The target is a PEBP-like protein from leotiomyceta.

Target sequence: MLTKIIVALALLSFARAQTPEGFVPSVSSQLDVLFGTKAVSPPGMSLTKAETAKQPIIGTNETLTGTYLFMMIDLDVPASFTNPSSGPRRTNLHAMVQDFKPDGQTSAAGVQTLASTAKTPVAYIGPAPPAETPPHPHRYVTLLFEQPEGFAVPESQKSQIRQKIGFNVTTFIEAAALKAPVAGNYFTVSG

Starting minibinder: MTPADRREYNAILRMYLDAARELAEALQEGPSPEADERRALALAAYQRNLTYYEFAVEKFLGGQ

This is the structural model for those sequences.
């Protein structure tokens, strides 16, 4: 009896989230994210501003055949820059890049890569968190979504993607009729 | 706006202006891998601080 319960609990622990604890939506499939030669593994890996200055190569272990939407979101923008420890952290939308498709390439790690020439609706802006005392690393979540046929930013969402600060991903998912993310990851950068 | 709001607005404005100055300086450097890296970092900081400043204008000045 007890041994079977322990095994069941251990099997449940194998389903690991690829995004920070408490982040919604959760996702169990890892998005492969490559900055130059550095892969983000495990999720939460610490990287530098210089390493993350340019849009990463992304990919998956799975064979993908459609069109995909990439997002990157900073979770740790201070509510006050004069007192960064005060109040809850806010989001900042760093990327929403459409039209990712399998490019027929495989990375050195054997991952099927995706490519896009788009810079819309939100072109990649590299992490550049300000220094804080004491240091507070910012968490950058990366998500991959199936892109629906005829994807465009819903009118109701244009204000929040322009503003970027306070971006609410679940509101966007609902308005744009996106399915749950197919893959995710995250990393940290300090100021 | 309140004195606290003015301090916050002014801090964000200063961050933006400092990032703009640093970008302008980085853009004048000659080509090298180190200069290319400094330009990329300065651009990212400028774009982020511009985002913060535009949000602050809306929040503190009501410019919708």
């Amino acid at each position: 009896m007890l041994t079977k319960i322990i095994v069941a609990l251990a099997l449940l622990s194998f389903a690991r989230a690829q995004t920070p604890e408490g982040f919604v939506p959760s996702v169990s499939s890892q998005l492969d994210v490559l900055f130059g030669t550095k892969a983000v593994s495990p999720p939460g890996m610490s990287l530098t501003k210089a390493e993350t200055a340019k849009q990463p190569i992304i990919g998956t272990n799975e064979t993908l055949t459609g069109t995909y939407l990439f997002m990157m979101i900073d979770l740790d923008v201070p509510a006050s820059f004069t007192n960064p420890s005060s109040g809850p952290r806010r989001t900042n939308l760093h990327a929403m890049v459409q039209d990712f498709k399998p490019d027929g390439q495989t990375s050195a790690a054997g991952v099927q890569t995706l490519a896009s020439t788009a810079k819309t609706p939100v072109a990649y802006i590299g992490p550049a968190p300000p220094a804080e005392t004491p240091p507070h690393p910012h968490r950058y979540v990366t998500l991959l979504f199936e892109q629906p046929e005829g994807f465009a930013v819903p009118e109701s969402q244009k204000s929040q993607i322009r503003q970027k600060i306070g971006f609410n991903v679940t509101t966007f998912i609902e308005a744009a009729a996106l399915k749950a993310p197919v893959a995710g990851n995250y990393f940290t950068v300090s100021g | 706006m309140t004195p606290a709001d003015r301090r916050e607005y002014n801090a964000i404005l200063r961050m933006y202006l400092d990032a703009a100055r640093e970008l302008a300086e980085a853009l004048q450097e000659g080509p090298s891998p180190e200069a290319d890296e400094r330009r990329a970092l300065a651009l990212a900081a400028y774009q982020r601080n511009l985002t913060y400043y535009e949000f602050a204008v809306e929040k503190f000045l009501g410019g919708q």

All structures and binding effects described here are computed, not measured.

## Variant 1: E8R

What happens when E8R reverses a charge on the binder's first helix?

Result: Predicted binding is far weaker. E8 hydrogen-bonds to target S80 and T82 and to the backbone of F81 and T82. With arginine, the binder cannot be placed reliably, which suggests that this loop needs a hydrogen-bond acceptor.

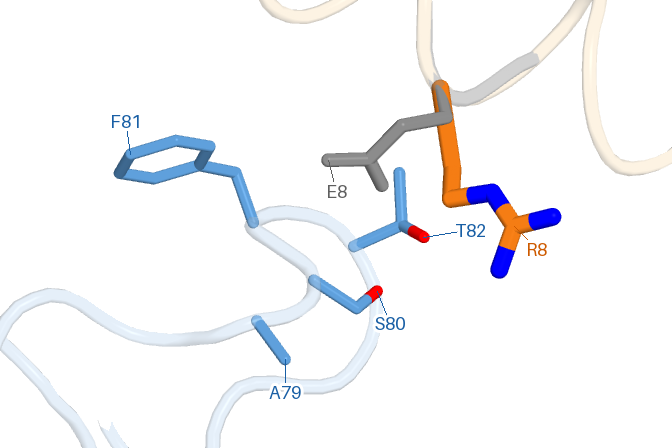
E8R, overlaid on the earlier pose near A79 to T82, with the old side chain gray, the new orange and target residues blue. In every panel, a dashed line is a polar contact in that particular model; a bond that most other predictions lack is treated as absent in the text.

## Variant 2: F55M

Can a flexible chain replace a ring on the second helix, as in F55M?

Result: Computed binding goes down sharply. F55 rests against target R90 and I165, while methionine keeps only I165. The flat ring probably covers this surface better.

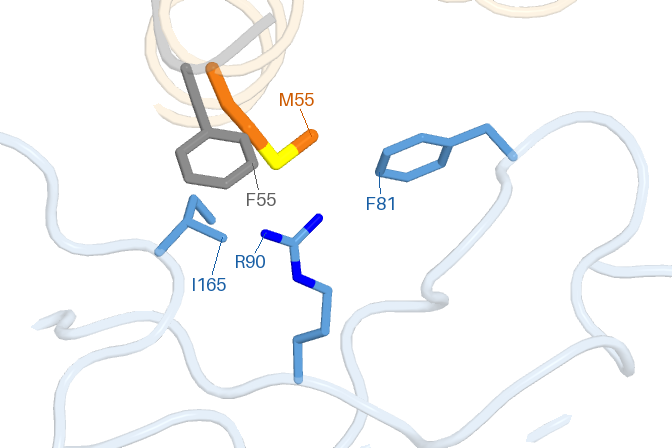
F55M beside target F81, R90 and I165.

## Variant 3: E8D, Q47N, Q64M

What if E8D and Q47N shorten two interface side chains while Q64M changes the tail?

Result: Predicted affinity is lower. D8 still hydrogen-bonds to target S80 and T82 but loses F81. N47 stays against target I125, and position 64 makes no lasting contact. Shorter reach may matter, though no substitution is isolated.

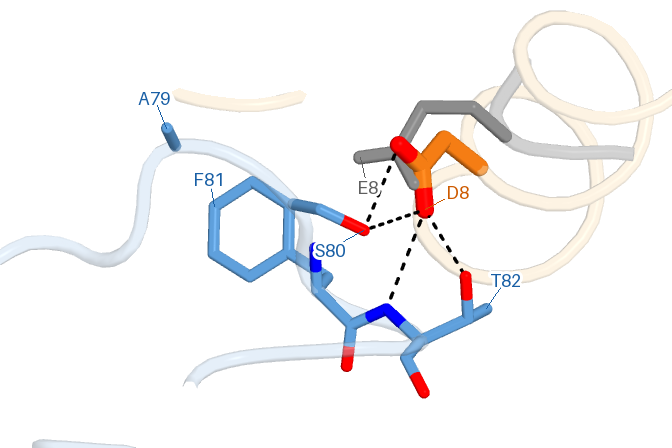
E8D with target A79 to T82.

## Variant 4: E37Y, Q47M, E58Y

How does a more hydrophobic second helix fare, with E37Y, Q47M and E58Y?

Result: Predicted binding is reduced. Positions 37 and 47 keep their target partners, A50 and I125, and Y58 lies against target Q163, which E58 only grazed. These contacts do not explain the decline.

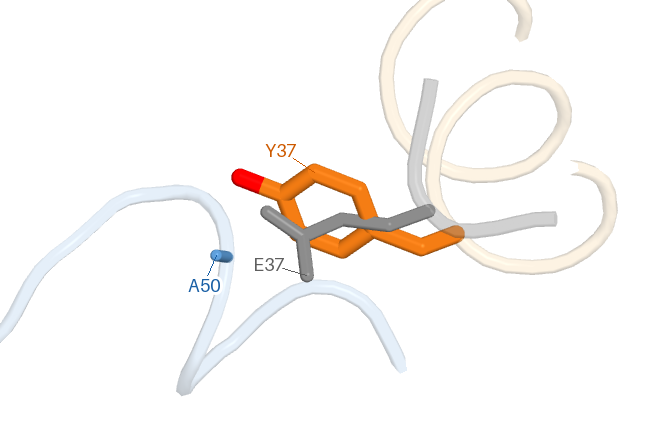
E37Y next to target A50.

## Variant 5: R7L, E37Q, L41A

Suppose R7L and E37Q remove charges while L41A trims a side chain. What follows?

Result: The combination is predicted to be deleterious. Binder A41 keeps target K49 but loses A50, which Q37 now only brushes. Position 7 remains marginal to target T82. Thinner coverage of A50 is a plausible cause.

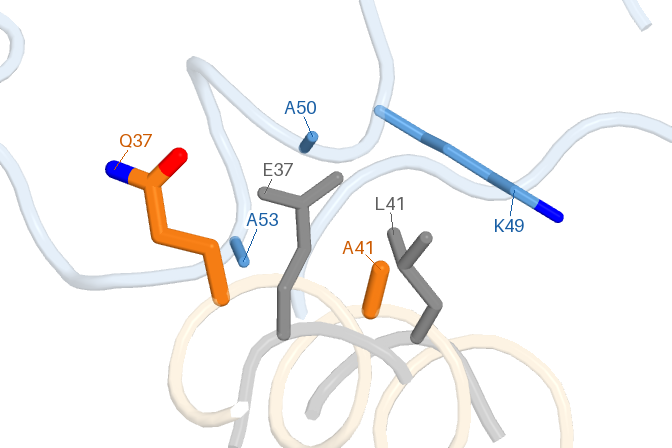
L41A and E37Q near target K49, A50 and A53.

## Variant 6: R48Y

What does an aromatic ring do midway along the second helix, in R48Y?

Result: Predicted binding is essentially unchanged. Tyrosine trades arginine's hydrogen bond to the target's A128 backbone for one to D74, and touches H94 and P129 as well as A128 and P130. Gains and losses may cancel.

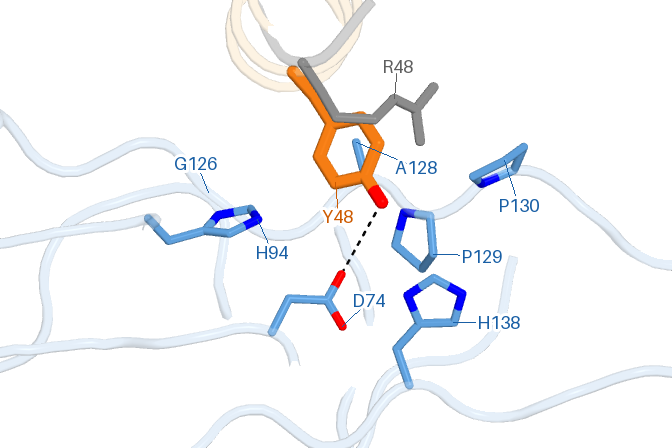
R48Y among target D74, H94, A128, P129 and P130.

## Variant 7: L41Y

Does the same ring suit position 41, in L41Y?

Result: Computed binding goes down. Leucine sits against target K49 and A50, whereas tyrosine merely skims K49. Binder E37 also loses A50, so the bulk may displace this end of the helix.

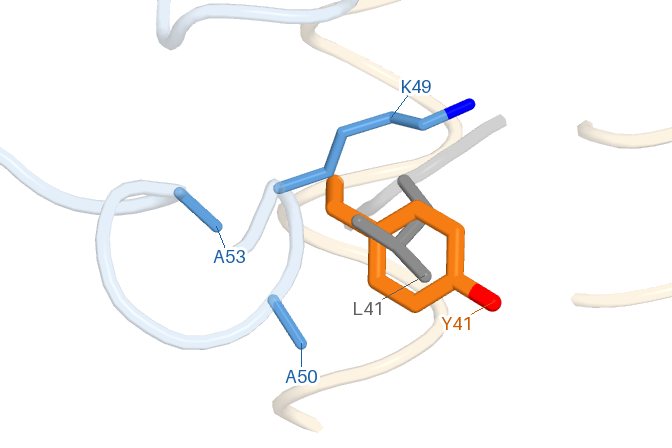
L41Y with target K49, A50 and A53.

## Variant 8: L41F

And the ring without its hydroxyl, L41F?

Result: Predicted affinity is again lower. F41 reaches target K49, but it and binder E37 both miss A50. Ring shape, more than the hydroxyl, seems to be the difficulty.

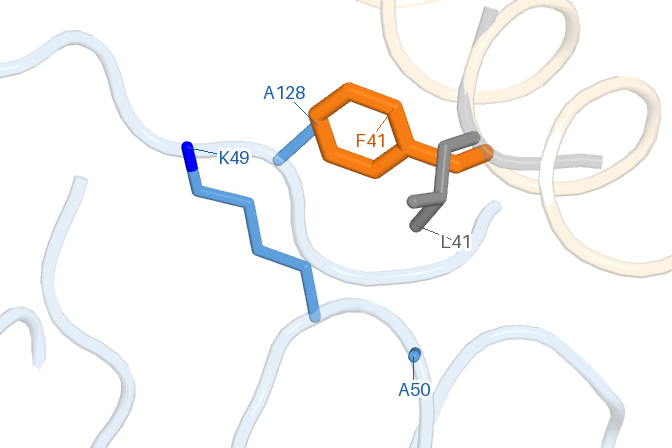
L41F beside target K49, A50 and A128.

## Variant 9: E8M, A11P, A45Q

What comes of E8M and A11P on the first helix, with A45Q on the second?

Result: Predicted binding is greatly reduced, and no dependable binding position emerges. Both alanines made only glancing target contact. Methionine cannot reproduce E8's hydrogen bonds, and proline tends to break helices, so either could contribute.

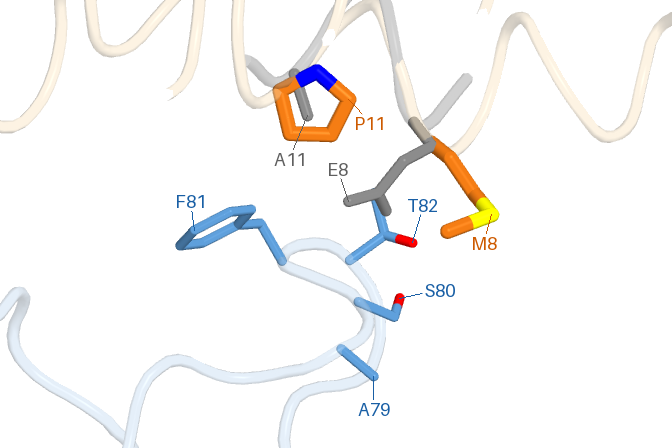
E8M and A11P, overlaid on the earlier pose near target A79 to T82.

## Variant 10: A44S

Does one added hydroxyl, from A44S, matter?

Result: Predicted binding is stronger, and this variant replaces the starting design as the current lead. Both residues sit against target G126. A small polar group may suit the exposed backbone there, but the contacts show no clear cause.

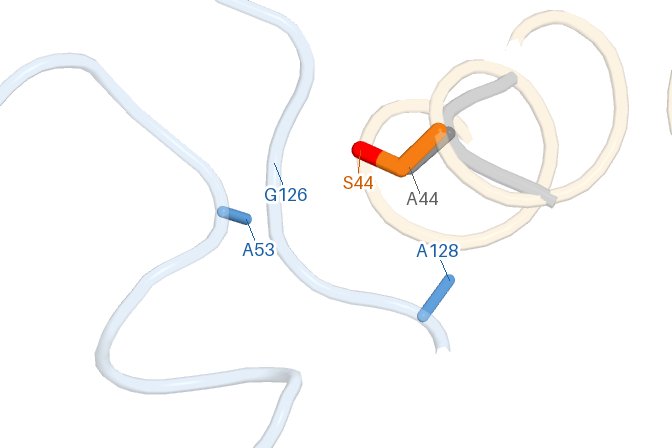
A44S near target A53, G126 and A128.

## Variant 11: E8G, L41Y, T51S

How does the current lead respond to E8G, L41Y and T51S?

Result: Predicted affinity is much lower, and the binder's placement becomes uncertain. Glycine removes E8's hydrogen-bonding side chain, L41Y was already unfavorable alone, and serine offers less surface to target K164 and I165. Their shares cannot be separated.

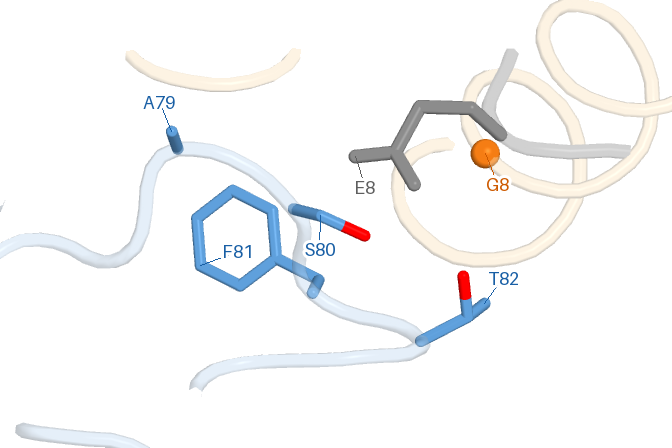
E8G with target A79 to T82.

## Variant 12: E8D, E37Y, R48L

What if E8D and E37Y return alongside R48L?

Result: The set is predicted to be roughly neutral. D8 loses target F81, and L48 gives up the A128 hydrogen bond and the neighboring prolines while gaining target H94. Binder Y37 and L41 leave target A50, but Y37 and A40 meet target K54, and F55 reaches target Q163. The new contacts may offset the losses.

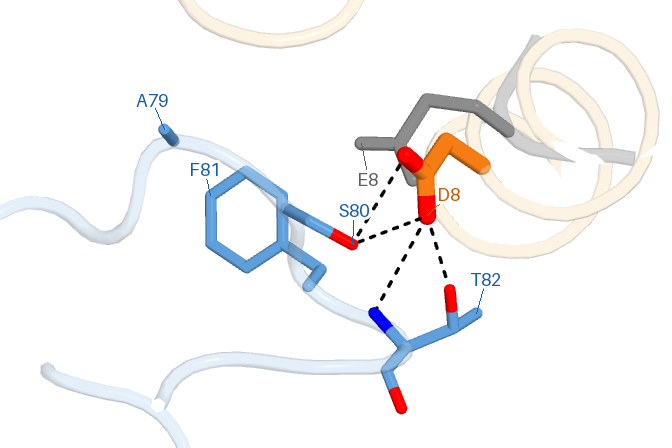
E8D beside target A79 to T82.

## Variant 13: T51I

What is the effect of replacing a hydroxyl with hydrocarbon, in T51I?

Result: Computed binding goes up, and T51I joins A44S in the current lead. The target partners remain K164 and I165, although binder F55 slips off target R90. Isoleucine probably better matches I165 and the lysine's nonpolar stem.

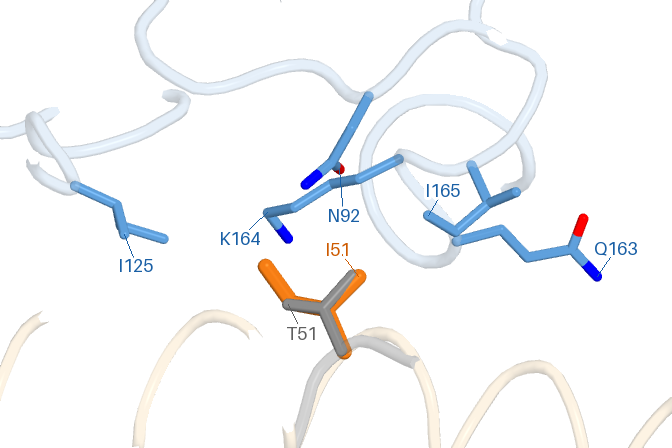
T51I among target N92, I125, Q163, K164 and I165.

## Variant 14: A35G

Does removing a methyl group early in the second helix, through A35G, register?

Result: Predicted binding is about the same, so the current lead stands. Neither residue makes lasting contact with the target.

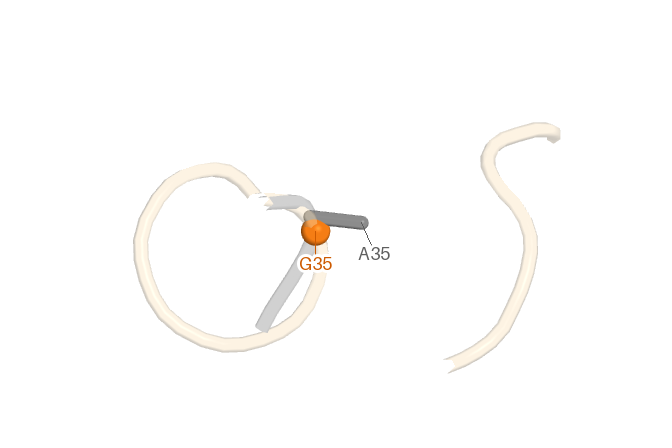
A35G, with no target residue near enough to draw.

## Variant 15: A11L, A35G, R48W

How does A35G fare with two larger hydrophobic residues, from A11L and R48W?

Result: Predicted affinity is higher, and all three substitutions are carried forward. L11 meets target F81 and T82, where alanine only grazed T82. W48 loses the A128 hydrogen bond and P129 but adds target V77, N92 and I165. Binder Y52 and F55 engage target R90, while I12 leaves F81. Since A35G alone was neutral, added burial at 11, 48 or both probably accounts for the gain.

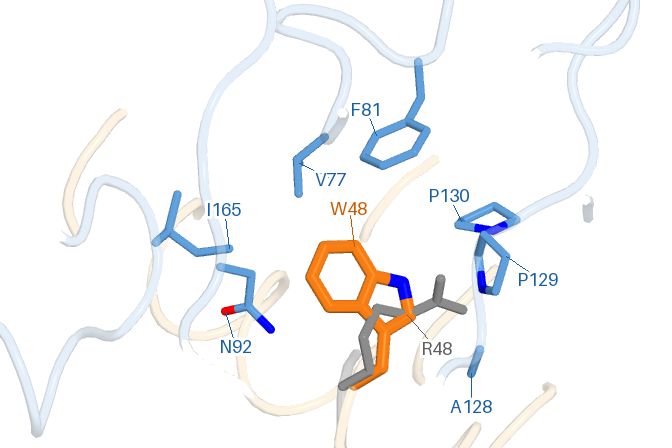
R48W among target V77, F81, N92, A128, P130 and I165.

## Variant 16: L13K, E29M, Y52N

What happens when Y52N shrinks an interface residue, together with L13K and E29M?

Result: Predicted binding is improved, making this the current lead. N52 keeps target F81 and I165 but loses V77 and the R90 hydrogen bond. Binder I12 regains F81, while M15 and W48 leave target P130. Positions 13 and 29 have no steady partners, and the contacts do not readily explain the improvement.

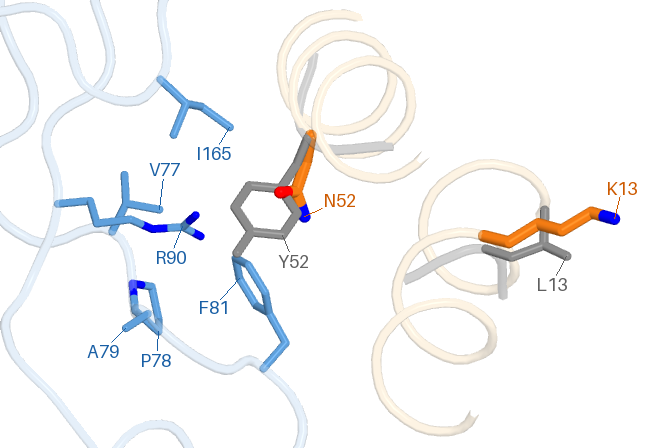
Y52N and L13K, with target V77, F81, R90 and I165.

## What this target wants

Variant 16 is the best design overall, with far stronger predicted binding than the start and a confidently modelled interface. It carries A11L, L13K, E29M, A35G, A44S, R48W, T51I and Y52N.

Final sequence: MTPADRREYNLIKRMYLDAARELAEALQMGPSPEGDERRALALSAYQWNLINYEFAVEKFLGGQ

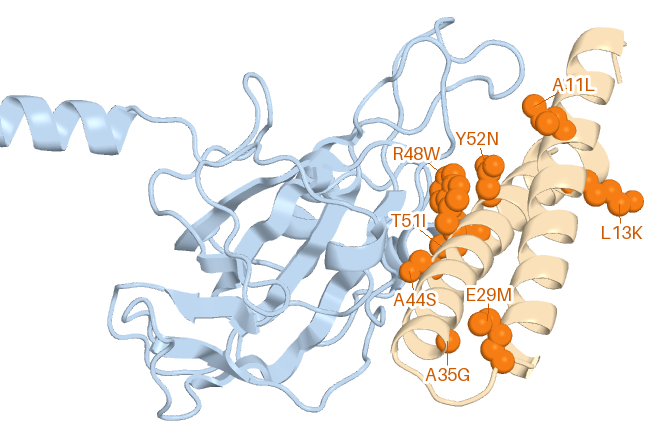
The final complex, with the target pale blue, the binder pale orange and side chains that differ from the start as orange spheres.

On the binder's first helix, the predictions favor glutamate at 8, hydrogen-bonded to the target's S80 to T82 loop, with hydrophobic residues at 11, 12 and 15 around target F81.

On the second helix, they favor leucine at 41 against target K49 and A50, serine at 44 against G126, isoleucine at 51 against K164 and I165, and phenylalanine at 55 by R90 and I165. Position 48 accepts an aromatic ring, though binder L11, W48 and N52 are supported only in combinations.

The predictions argue against losing the carboxylate at 8, putting a ring at 41 or exchanging the ring at 55 for methionine.